Interviewer: The target is a CoA-binding domain-containing protein: MADDIEWILNNSRKIAVVGISDKPDRDSYRVAKYLSDNGYEIIPVNPMIQEWNGKKAYPDILSIPESIDVVDVFRKPDAVPEIVNQAISKRVKAIWLQEGIEHPDSEKRAMANGLRVVSNRCMMKEHRKLHRK

The starting nanobody, numbered sequentially along its chain, is: QVQLVESGGGLVQAGGTLKLSCAASGSIGRILYMAWYRQAPGKQRELVASIFENGNTAYADSVKGRFTISKDNAENTLYLRMNSLKPEDTAVYYCKAIFIESDDFDAYWGQGTQVTVSS

Computed backbone of the complex, before any changes:
């Protein structure tokens, strides 16, 4: 997992943020904004919003018409199995489950299909650690 | 619980027309999004056409001008009219719906209906 954290942060450009909020005081907004400000391309995924920060939002991973490097998950654990199914189908490089989000069986299945997996970690906090912020 | 039941699949000659239906039933909340996806053998499942609550639609480039998505809000039924069918359209077609559940959302899939287009 530690090696995957550094690899993902250094080798990714397009991040699909699943469960992203358009409310600035929510963690999913703050993390996505941080990543955007640090050079990552955010692809917003949430069927309840039409756009995020001027970018078209998609209702799910399968509806995204371009390649995805990382699926960054801000959803309840019960949603993780289906998100992993879509991530595998989309042939993403990695799946990242944010703080408080774990689903061991789905994490194992993602790894068995060649995906790098990080769970119960904040992508923003780990990026800061790597860059000594 | 929500159930999605597809119907209208079958065998059709190239150039033909077929109409798919997807009826949603059960503990139906507010529907945000309904769509048709398809999966051919050995291929990944792909979006074919979608329709949002506000009526906005989207189509895959490969079906634009040939397929039309629509829905009947009173009957919670999604339709896909497929004209000018090609052998490349052969696939299992899946209905998907996304519903609001309290302060979150849940997605449901149908079991799929086979469409086979012969040359």
């Amino acid at each position: 997992m530690a090696d995957d954290i550094e690899w993902i942060l250094n080798n990714s450009r397009k991040i699909a943020v699943v469960g992203i909020s358009d409310k600035p005081d929510r963690d999913s907004y703050r993390v996505a904004k941080y990543l955007s400000d640090n050079g990552y391309e955010i692809i917003p995924v949430n069927p309840m919003i039409q756009e995020w920060n001027g970018k078209k939002a998609y209702p799910d991973i399968l509806s995204i018409p371009e390649s995805i490097d990382v699926v960054d998950v801000f959803r309840k654990p019960d949603a993780v199995p289906e998100i992993v199914n879509q991530a595998i189908s989309k042939r993403v490089k990695a799946i990242w489950l944010q703080e408080g989000i774990e689903h061991p069986d789905s994490e194992k299945r993602a790894m068995a299909n060649g995906l790098r997996v990080v769970s119960n970690r904040c992508m923003m906090k780990e990026h800061r650690k790597l860059h000594r912020k | 619980q929500v159930q999605l039941v597809e119907s209208g699949g079958g065998l059709v000659q190239a150039g033909g027309t077929l109409k798919l239906s997807c009826a949603a039933s059960g503990s139906i909340g507010r529907i945000l999004y309904m769509a048709w996806y398809r999966q051919a053998p050995g291929k990944q499942r792909e979006l074919v056409a979608s329709i949002f609550e506000n009526g906005n639609t989207a189509y895959a480039d490969s079906v634009k001008g040939r397929f039309t998505i629509s829905k009947d809000n009173a009957e919670n039924t999604l339709y896909l009219r497929m004209n000018s069918l090609k052998p490349e359209d052969t696939a299992v077609y899946y209905c998907k719906a996304i519903f609001i559940e309290s302060d979150d959302f849940d997605a449901y899939w149908g079991q799929g209906t086979q469409v086979t287009v012969s040359s």

Designer: Every structure and outcome here comes from computational prediction, not measurement.

Interviewer: Is the variant with L32F, N54Q and D104P better, worse or tied?

Designer: Far worse, by prediction. In the starting binder, L32 in CDR1 rests against target P47 and M48, N54 in CDR2 grazes target Q50, and D104 in CDR3 forms a salt bridge with target R75. Proline removes that charge and constrains the backbone, but the variant cannot be placed reliably, so the cause stays open.

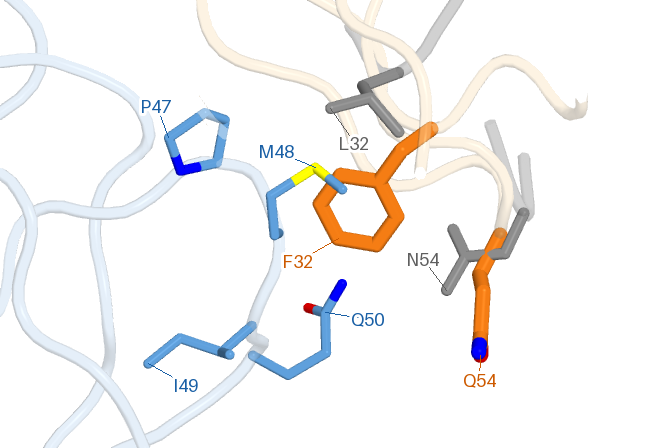
L32F and N54Q near target P47, M48 and Q50, with old side chains gray, new ones orange and target residues blue. The close-ups each come from a single predicted structure, whose polar contacts are dashed; the discussion ignores those that don't recur across predictions.

Interviewer: Is F105Y beneficial, detrimental or neutral?

Designer: Predicted beneficial, and this becomes the parent sequence. Both rings at this CDR3 position lie against target P47, M48 and R75, with a backbone hydrogen bond to R75. The hydroxyl may suit these partly polar surroundings, though the unchanged contacts don't explain the gain.

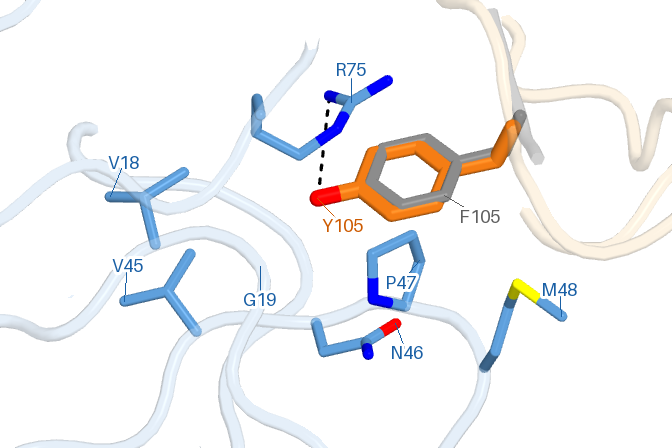
F105Y beside target P47, M48 and R75.

Interviewer: How does the E101A variant bind compared with the parent sequence?

Designer: About as well, the prediction says. Neither glutamate nor alanine at this CDR3 position keeps contact with the target, so the charge seems dispensable. E101 stays.

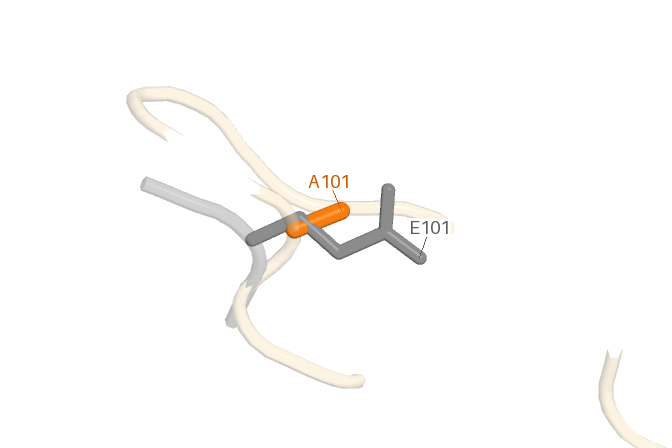
E101A, with no target residue close enough to draw.

Interviewer: Weaker or stronger with Y33W?

Designer: Weaker, as modelled. Y33 in CDR1 sits against target P59, and tryptophan keeps that contact while also reaching target D60. The contacts don't account for the loss, but touching more of the target is not automatically a gain.

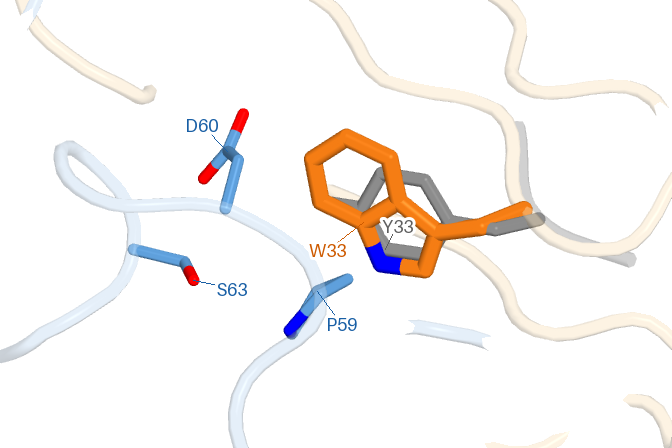
Y33W near target P59, D60 and S63.

Interviewer: Do F52W, N56R and A58E together impair binding?

Designer: No, they improve predicted binding, and all three CDR2 mutations enter the parent sequence. F52 touched only target P59, while the broader tryptophan spans P47 too. A58 made no lasting contact, while glutamate forms a salt bridge with target K56. Binder position 56 stays uninvolved, and framework R45 gains contact with target L62. Wider proline coverage and the new charge pair are both plausible contributors, but neither is isolated.

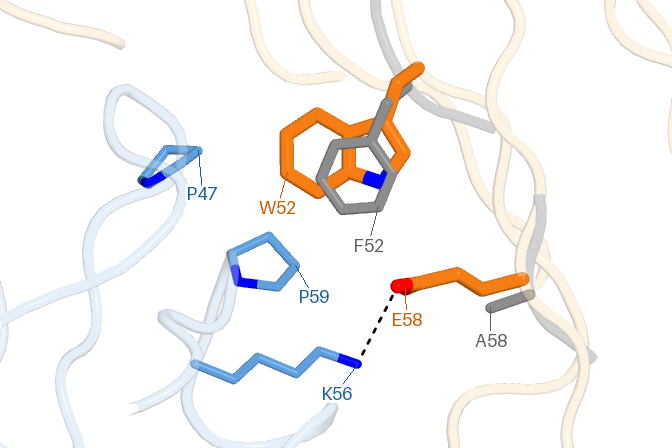
F52W and A58E with target P47, K56 and P59.

Interviewer: Following R56K, D106L and A107T, how does the binder compare?

Designer: It is predicted to bind far worse. Binder positions 56 and 107 have no persistent contact before or after. D106 in CDR3, however, pairs with target K76, and leucine gives that up. The lost salt bridge is the likeliest cause, though the mutations came together.

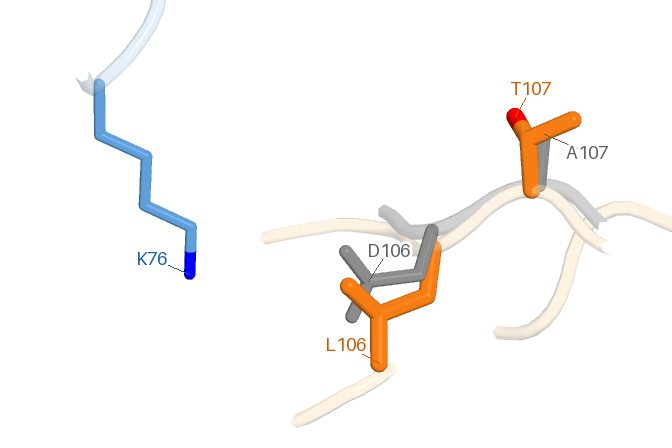
D106L and A107T near target K76.

Interviewer: Better, worse or a tie for L32H, Y33L and D104S?

Designer: Far worse in the prediction. In place of L32's nonpolar contacts, histidine hydrogen-bonds to the backbone of target P47 and still touches M48. L33 keeps target P59, but S104 loses the bridge to target R75. Binder I100 reaches M48, while W52 comes away from both prolines. The new contacts apparently cannot offset those losses.

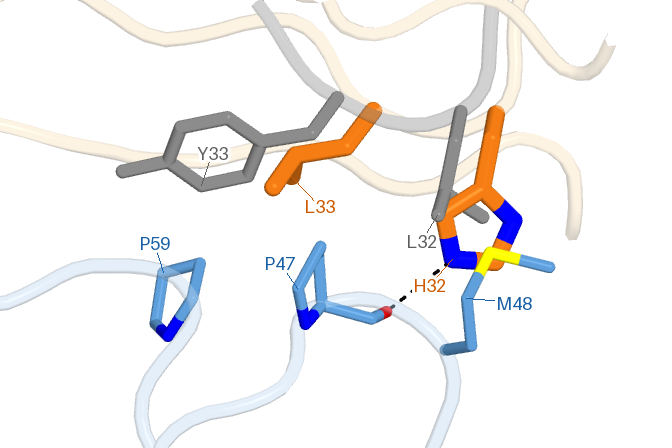
L32H and Y33L beside target P47, M48 and P59.

Interviewer: Which label fits A107D: beneficial, detrimental or neutral?

Designer: Neutral, as computed. Alanine at this CDR3 position stays clear of the target, whereas aspartate comes near the like charges of target D60 and E82. Binder I98 also picks up target P59. Any repulsion seems mild or offset, and the parent sequence keeps A107.

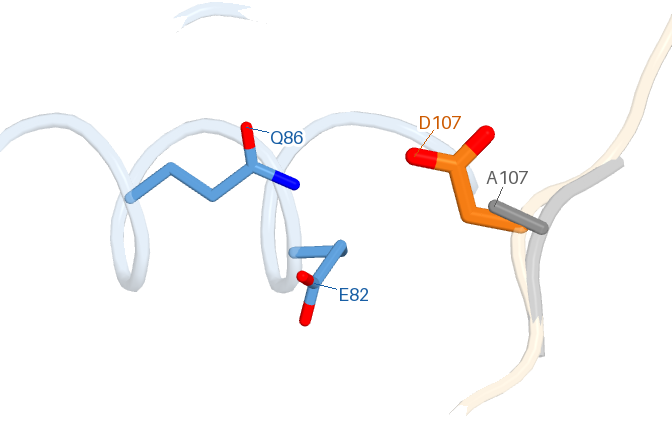
A107D near target E82 and Q86.

Interviewer: Describe binding with Y33W, S102G and A107D.

Designer: It is expected to match the parent sequence, which stays. W33 adds target D60 to P59, and CDR3 position 102 makes no contact either way. D107 hydrogen-bonds to target Q86 but sits near E82. Binder I98 gains target P59, Q44 trades packing with target S89 for R91, and R45 leaves target L62. Y33W's earlier penalty is not evident here, so its effect may depend on context.

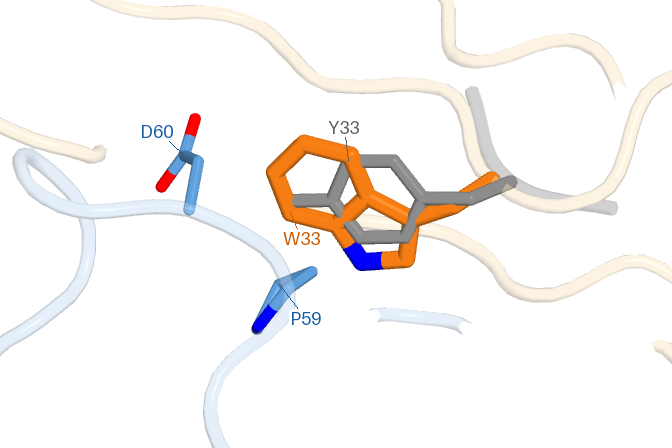
Y33W beside target P59 and D60.

Interviewer: Is the binder weaker or stronger with Y105D?

Designer: Far weaker, by prediction, and no dependable bound arrangement emerges. Aspartate removes the ring that lay against target P47, M48 and R75 and puts a small charged group in its place. This mutation stands alone, so it is good evidence that the site favors a large aromatic side chain.

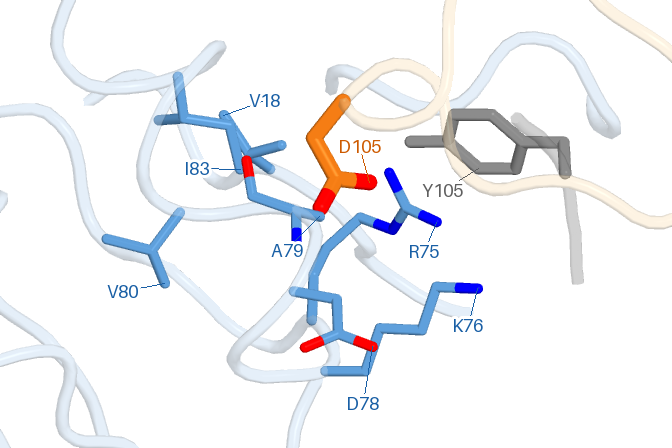
Y105D, laid onto the parent sequence's pose, near target V18, R75, K76 and D78.

Interviewer: Does combining Y33W, E58L and A107N impair binding?

Designer: Yes, predicted binding is greatly impaired. Leucine only brushes target K56, where E58 had a salt bridge. W33 touches target P59 and D60, and N107 just reaches target E82 and Q86. Binder I98 gains target P59 and D104 gains a bridge to target K76, while R45 loses target L62. I suspect the missing charge at 58, without being able to separate it from the rest.

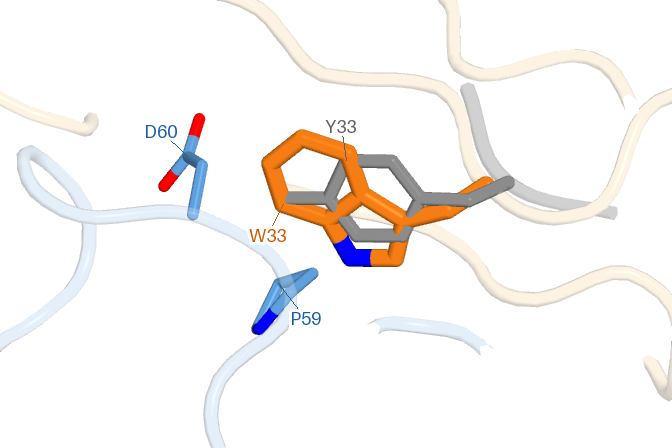
Y33W next to target P59 and D60.

Interviewer: After G29S, Y33W and E101A, how does binding compare?

Designer: It is comparable in the model, so none is kept. Position 29 in CDR1 and position 101 remain out of contact, and W33 touches target P59 as tyrosine did. Binder L32 loses target P47 and M48, but I100 takes up M48 and I98 gains P59. Those nonpolar contacts may compensate.

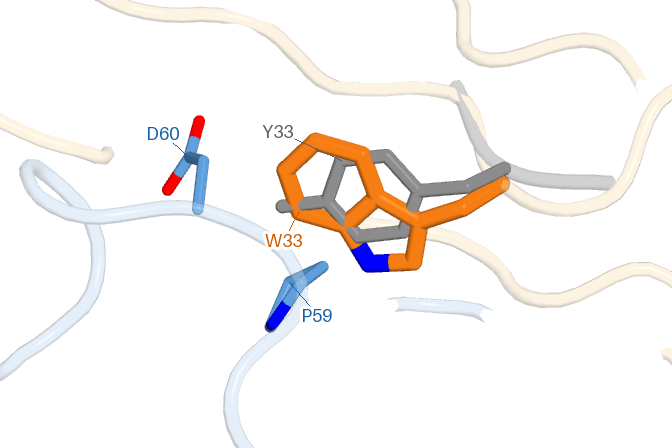
Y33W with target P59 and D60.

Interviewer: How would you tag Y33W, R56A and E58L: better, worse or tie?

Designer: Predicted worse. W33 keeps target P59, and binder position 56 still contacts nothing consistently. Binder I98 gains P59 and R45 loses target L62. L58 again gives up the bridge to target K56. Both E58L variants fall behind, which supports an acid there, although both also carry Y33W.

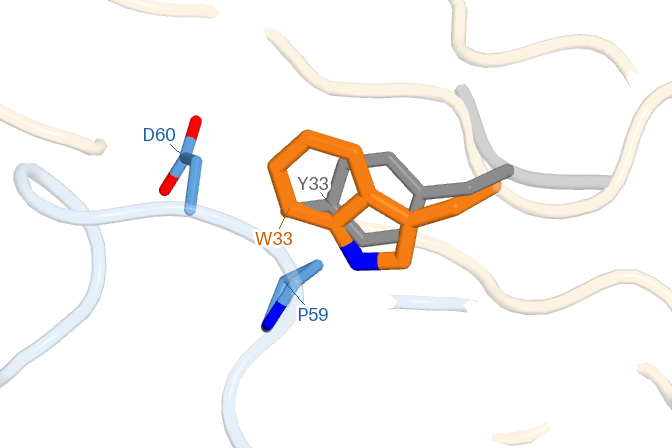
Y33W close to target P59 and D60.

Interviewer: Are Y33F, Y105N and D106Y together beneficial, detrimental or neutral?

Designer: Detrimental, as modelled. F33 still meets target P59. N105 keeps target P47 and the backbone hydrogen bond to R75, but loses the ring's packing with M48 and R75. Y106 abandons target K76, which binder D104 now pairs with. That substitute bridge may soften the loss, but it does not restore the parent sequence's standing.

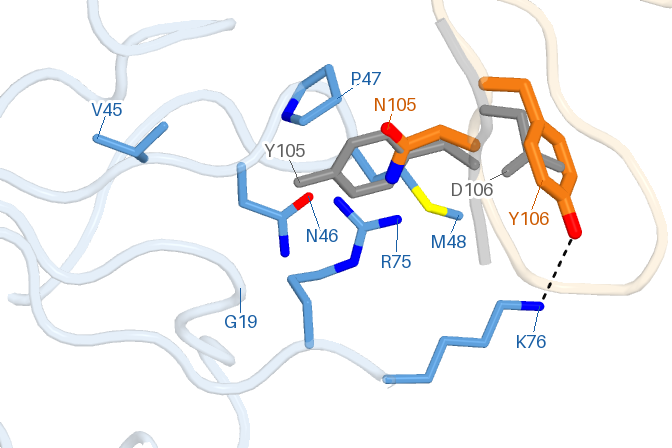
Y105N and D106Y near target P47, M48, R75 and K76.

Interviewer: How does the variant with G29S, Y33W and W52Y bind?

Designer: More weakly than the parent sequence, the prediction says. S29 stays off the target, and W33 touches target P59 and D60. Y52 keeps P59 but no longer reaches P47, resembling the original phenylalanine. Binder I98 gains P59, while L32 loses target M48 and R45 loses L62. This fits a preference for tryptophan at 52, though Y33W could contribute.

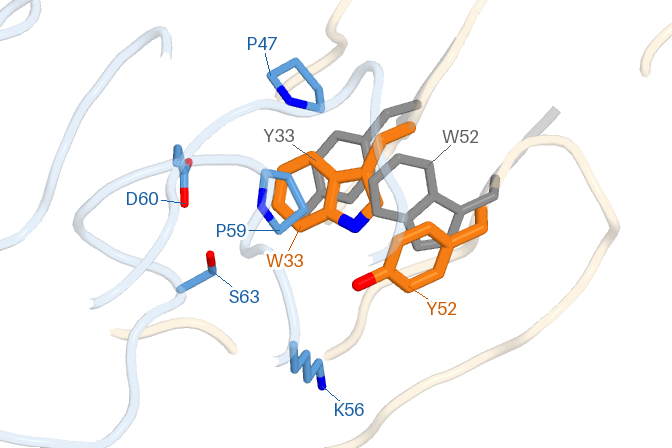
Y33W and W52Y with target P47, P59 and D60.

Interviewer: Weaker or stronger with G29S alone?

Designer: Neither, as computed. Glycine and serine both stay out of the interface, and the loop appears to tolerate a small side chain. The parent sequence keeps G29.

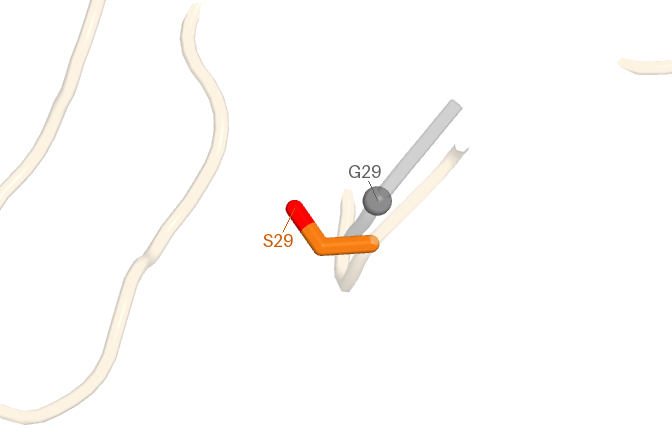
G29S, with no target residue near enough to show.

Interviewer: Do Y33F, D104L and Y105W impair binding?

Designer: Yes, predicted binding is impaired. F33 retains target P59, and W105 preserves tyrosine's contacts with target P47, M48 and R75, including the backbone hydrogen bond. The visible loss is D104's salt bridge with R75, which leucine cannot make. That makes D104L the main suspect, without clearing the ring changes.

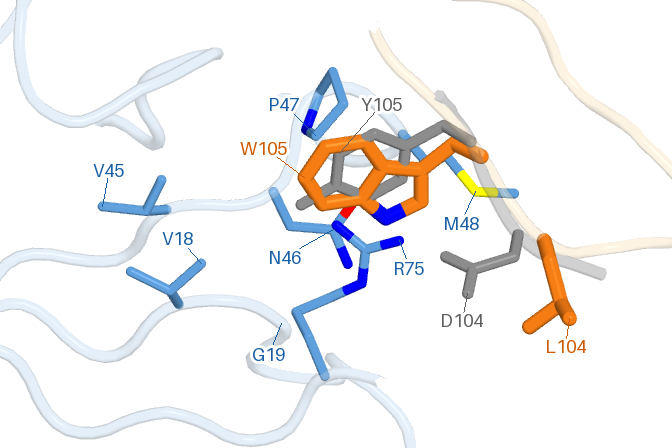
Y105W and D104L near target P47, M48 and R75.

Interviewer: Following L32I, Y105D and D106I, how does the binder fare?

Designer: It is expected to bind far worse. I32 keeps leucine's contacts with target P47 and M48, and binder I100 gains M48. D105 touches P47 and forms a salt bridge with target R75, but loses the ring's wider packing and the backbone hydrogen bond. I106 also drops the bridge to target K76. As Y105D alone suggested, a complementary charge seems a poor substitute for the ring.

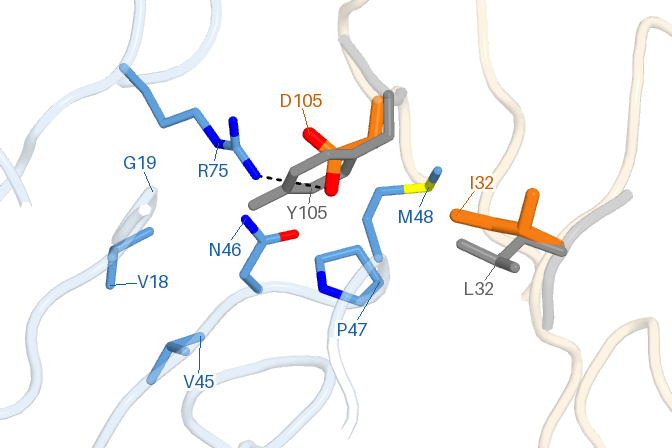
Y105D and L32I beside target P47, M48 and R75.

Interviewer: Which design comes out best overall?

Designer: The one carrying F52W, N56R, A58E and F105Y, predicted to bind far better than the start, with a confidently modelled interface: QVQLVESGGGLVQAGGTLKLSCAASGSIGRILYMAWYRQAPGKQRELVASIWENGRTEYADSVKGRFTISKDNAENTLYLRMNSLKPEDTAVYYCKAIFIESDDYDAYWGQGTQVTVSS

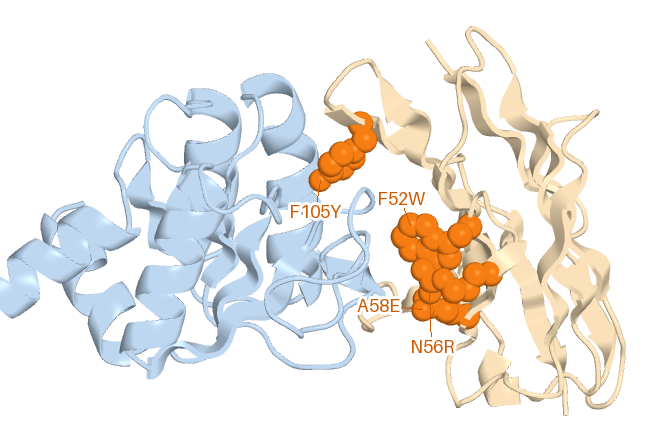
The whole final complex, target pale blue and binder pale orange, with side chains that differ from the start as orange spheres.

Interviewer: What does this target want from a binder?

Designer: The predictions favor rings and nonpolar side chains over its P47, M48 and P59 loops. The clearest case is an aromatic at binder position 105, with tyrosine preferred to phenylalanine. Alongside it come W52 across both prolines, Y33 on P59, and L32 and I98 against P47.

They also favor acids facing the target's basic residues: binder E58 with K56, D104 with R75 and D106 with K76. Every variant removing one of these fares worse, though always with other mutations present.

Binder K96 and Y37 engage target D60, while framework Q44, R45, L47 and W109 meet the helical surface at target L62, S63, E82 and S89. These are never mutated, so their importance is inferred from contacts alone.

The predictions argue against a small polar or charged residue at binder position 105 and against stripping those three acids. Tryptophan at 33 never appears in an improved variant, and the mutations tried at 29, 101, 102 and 107 offer no predicted gain.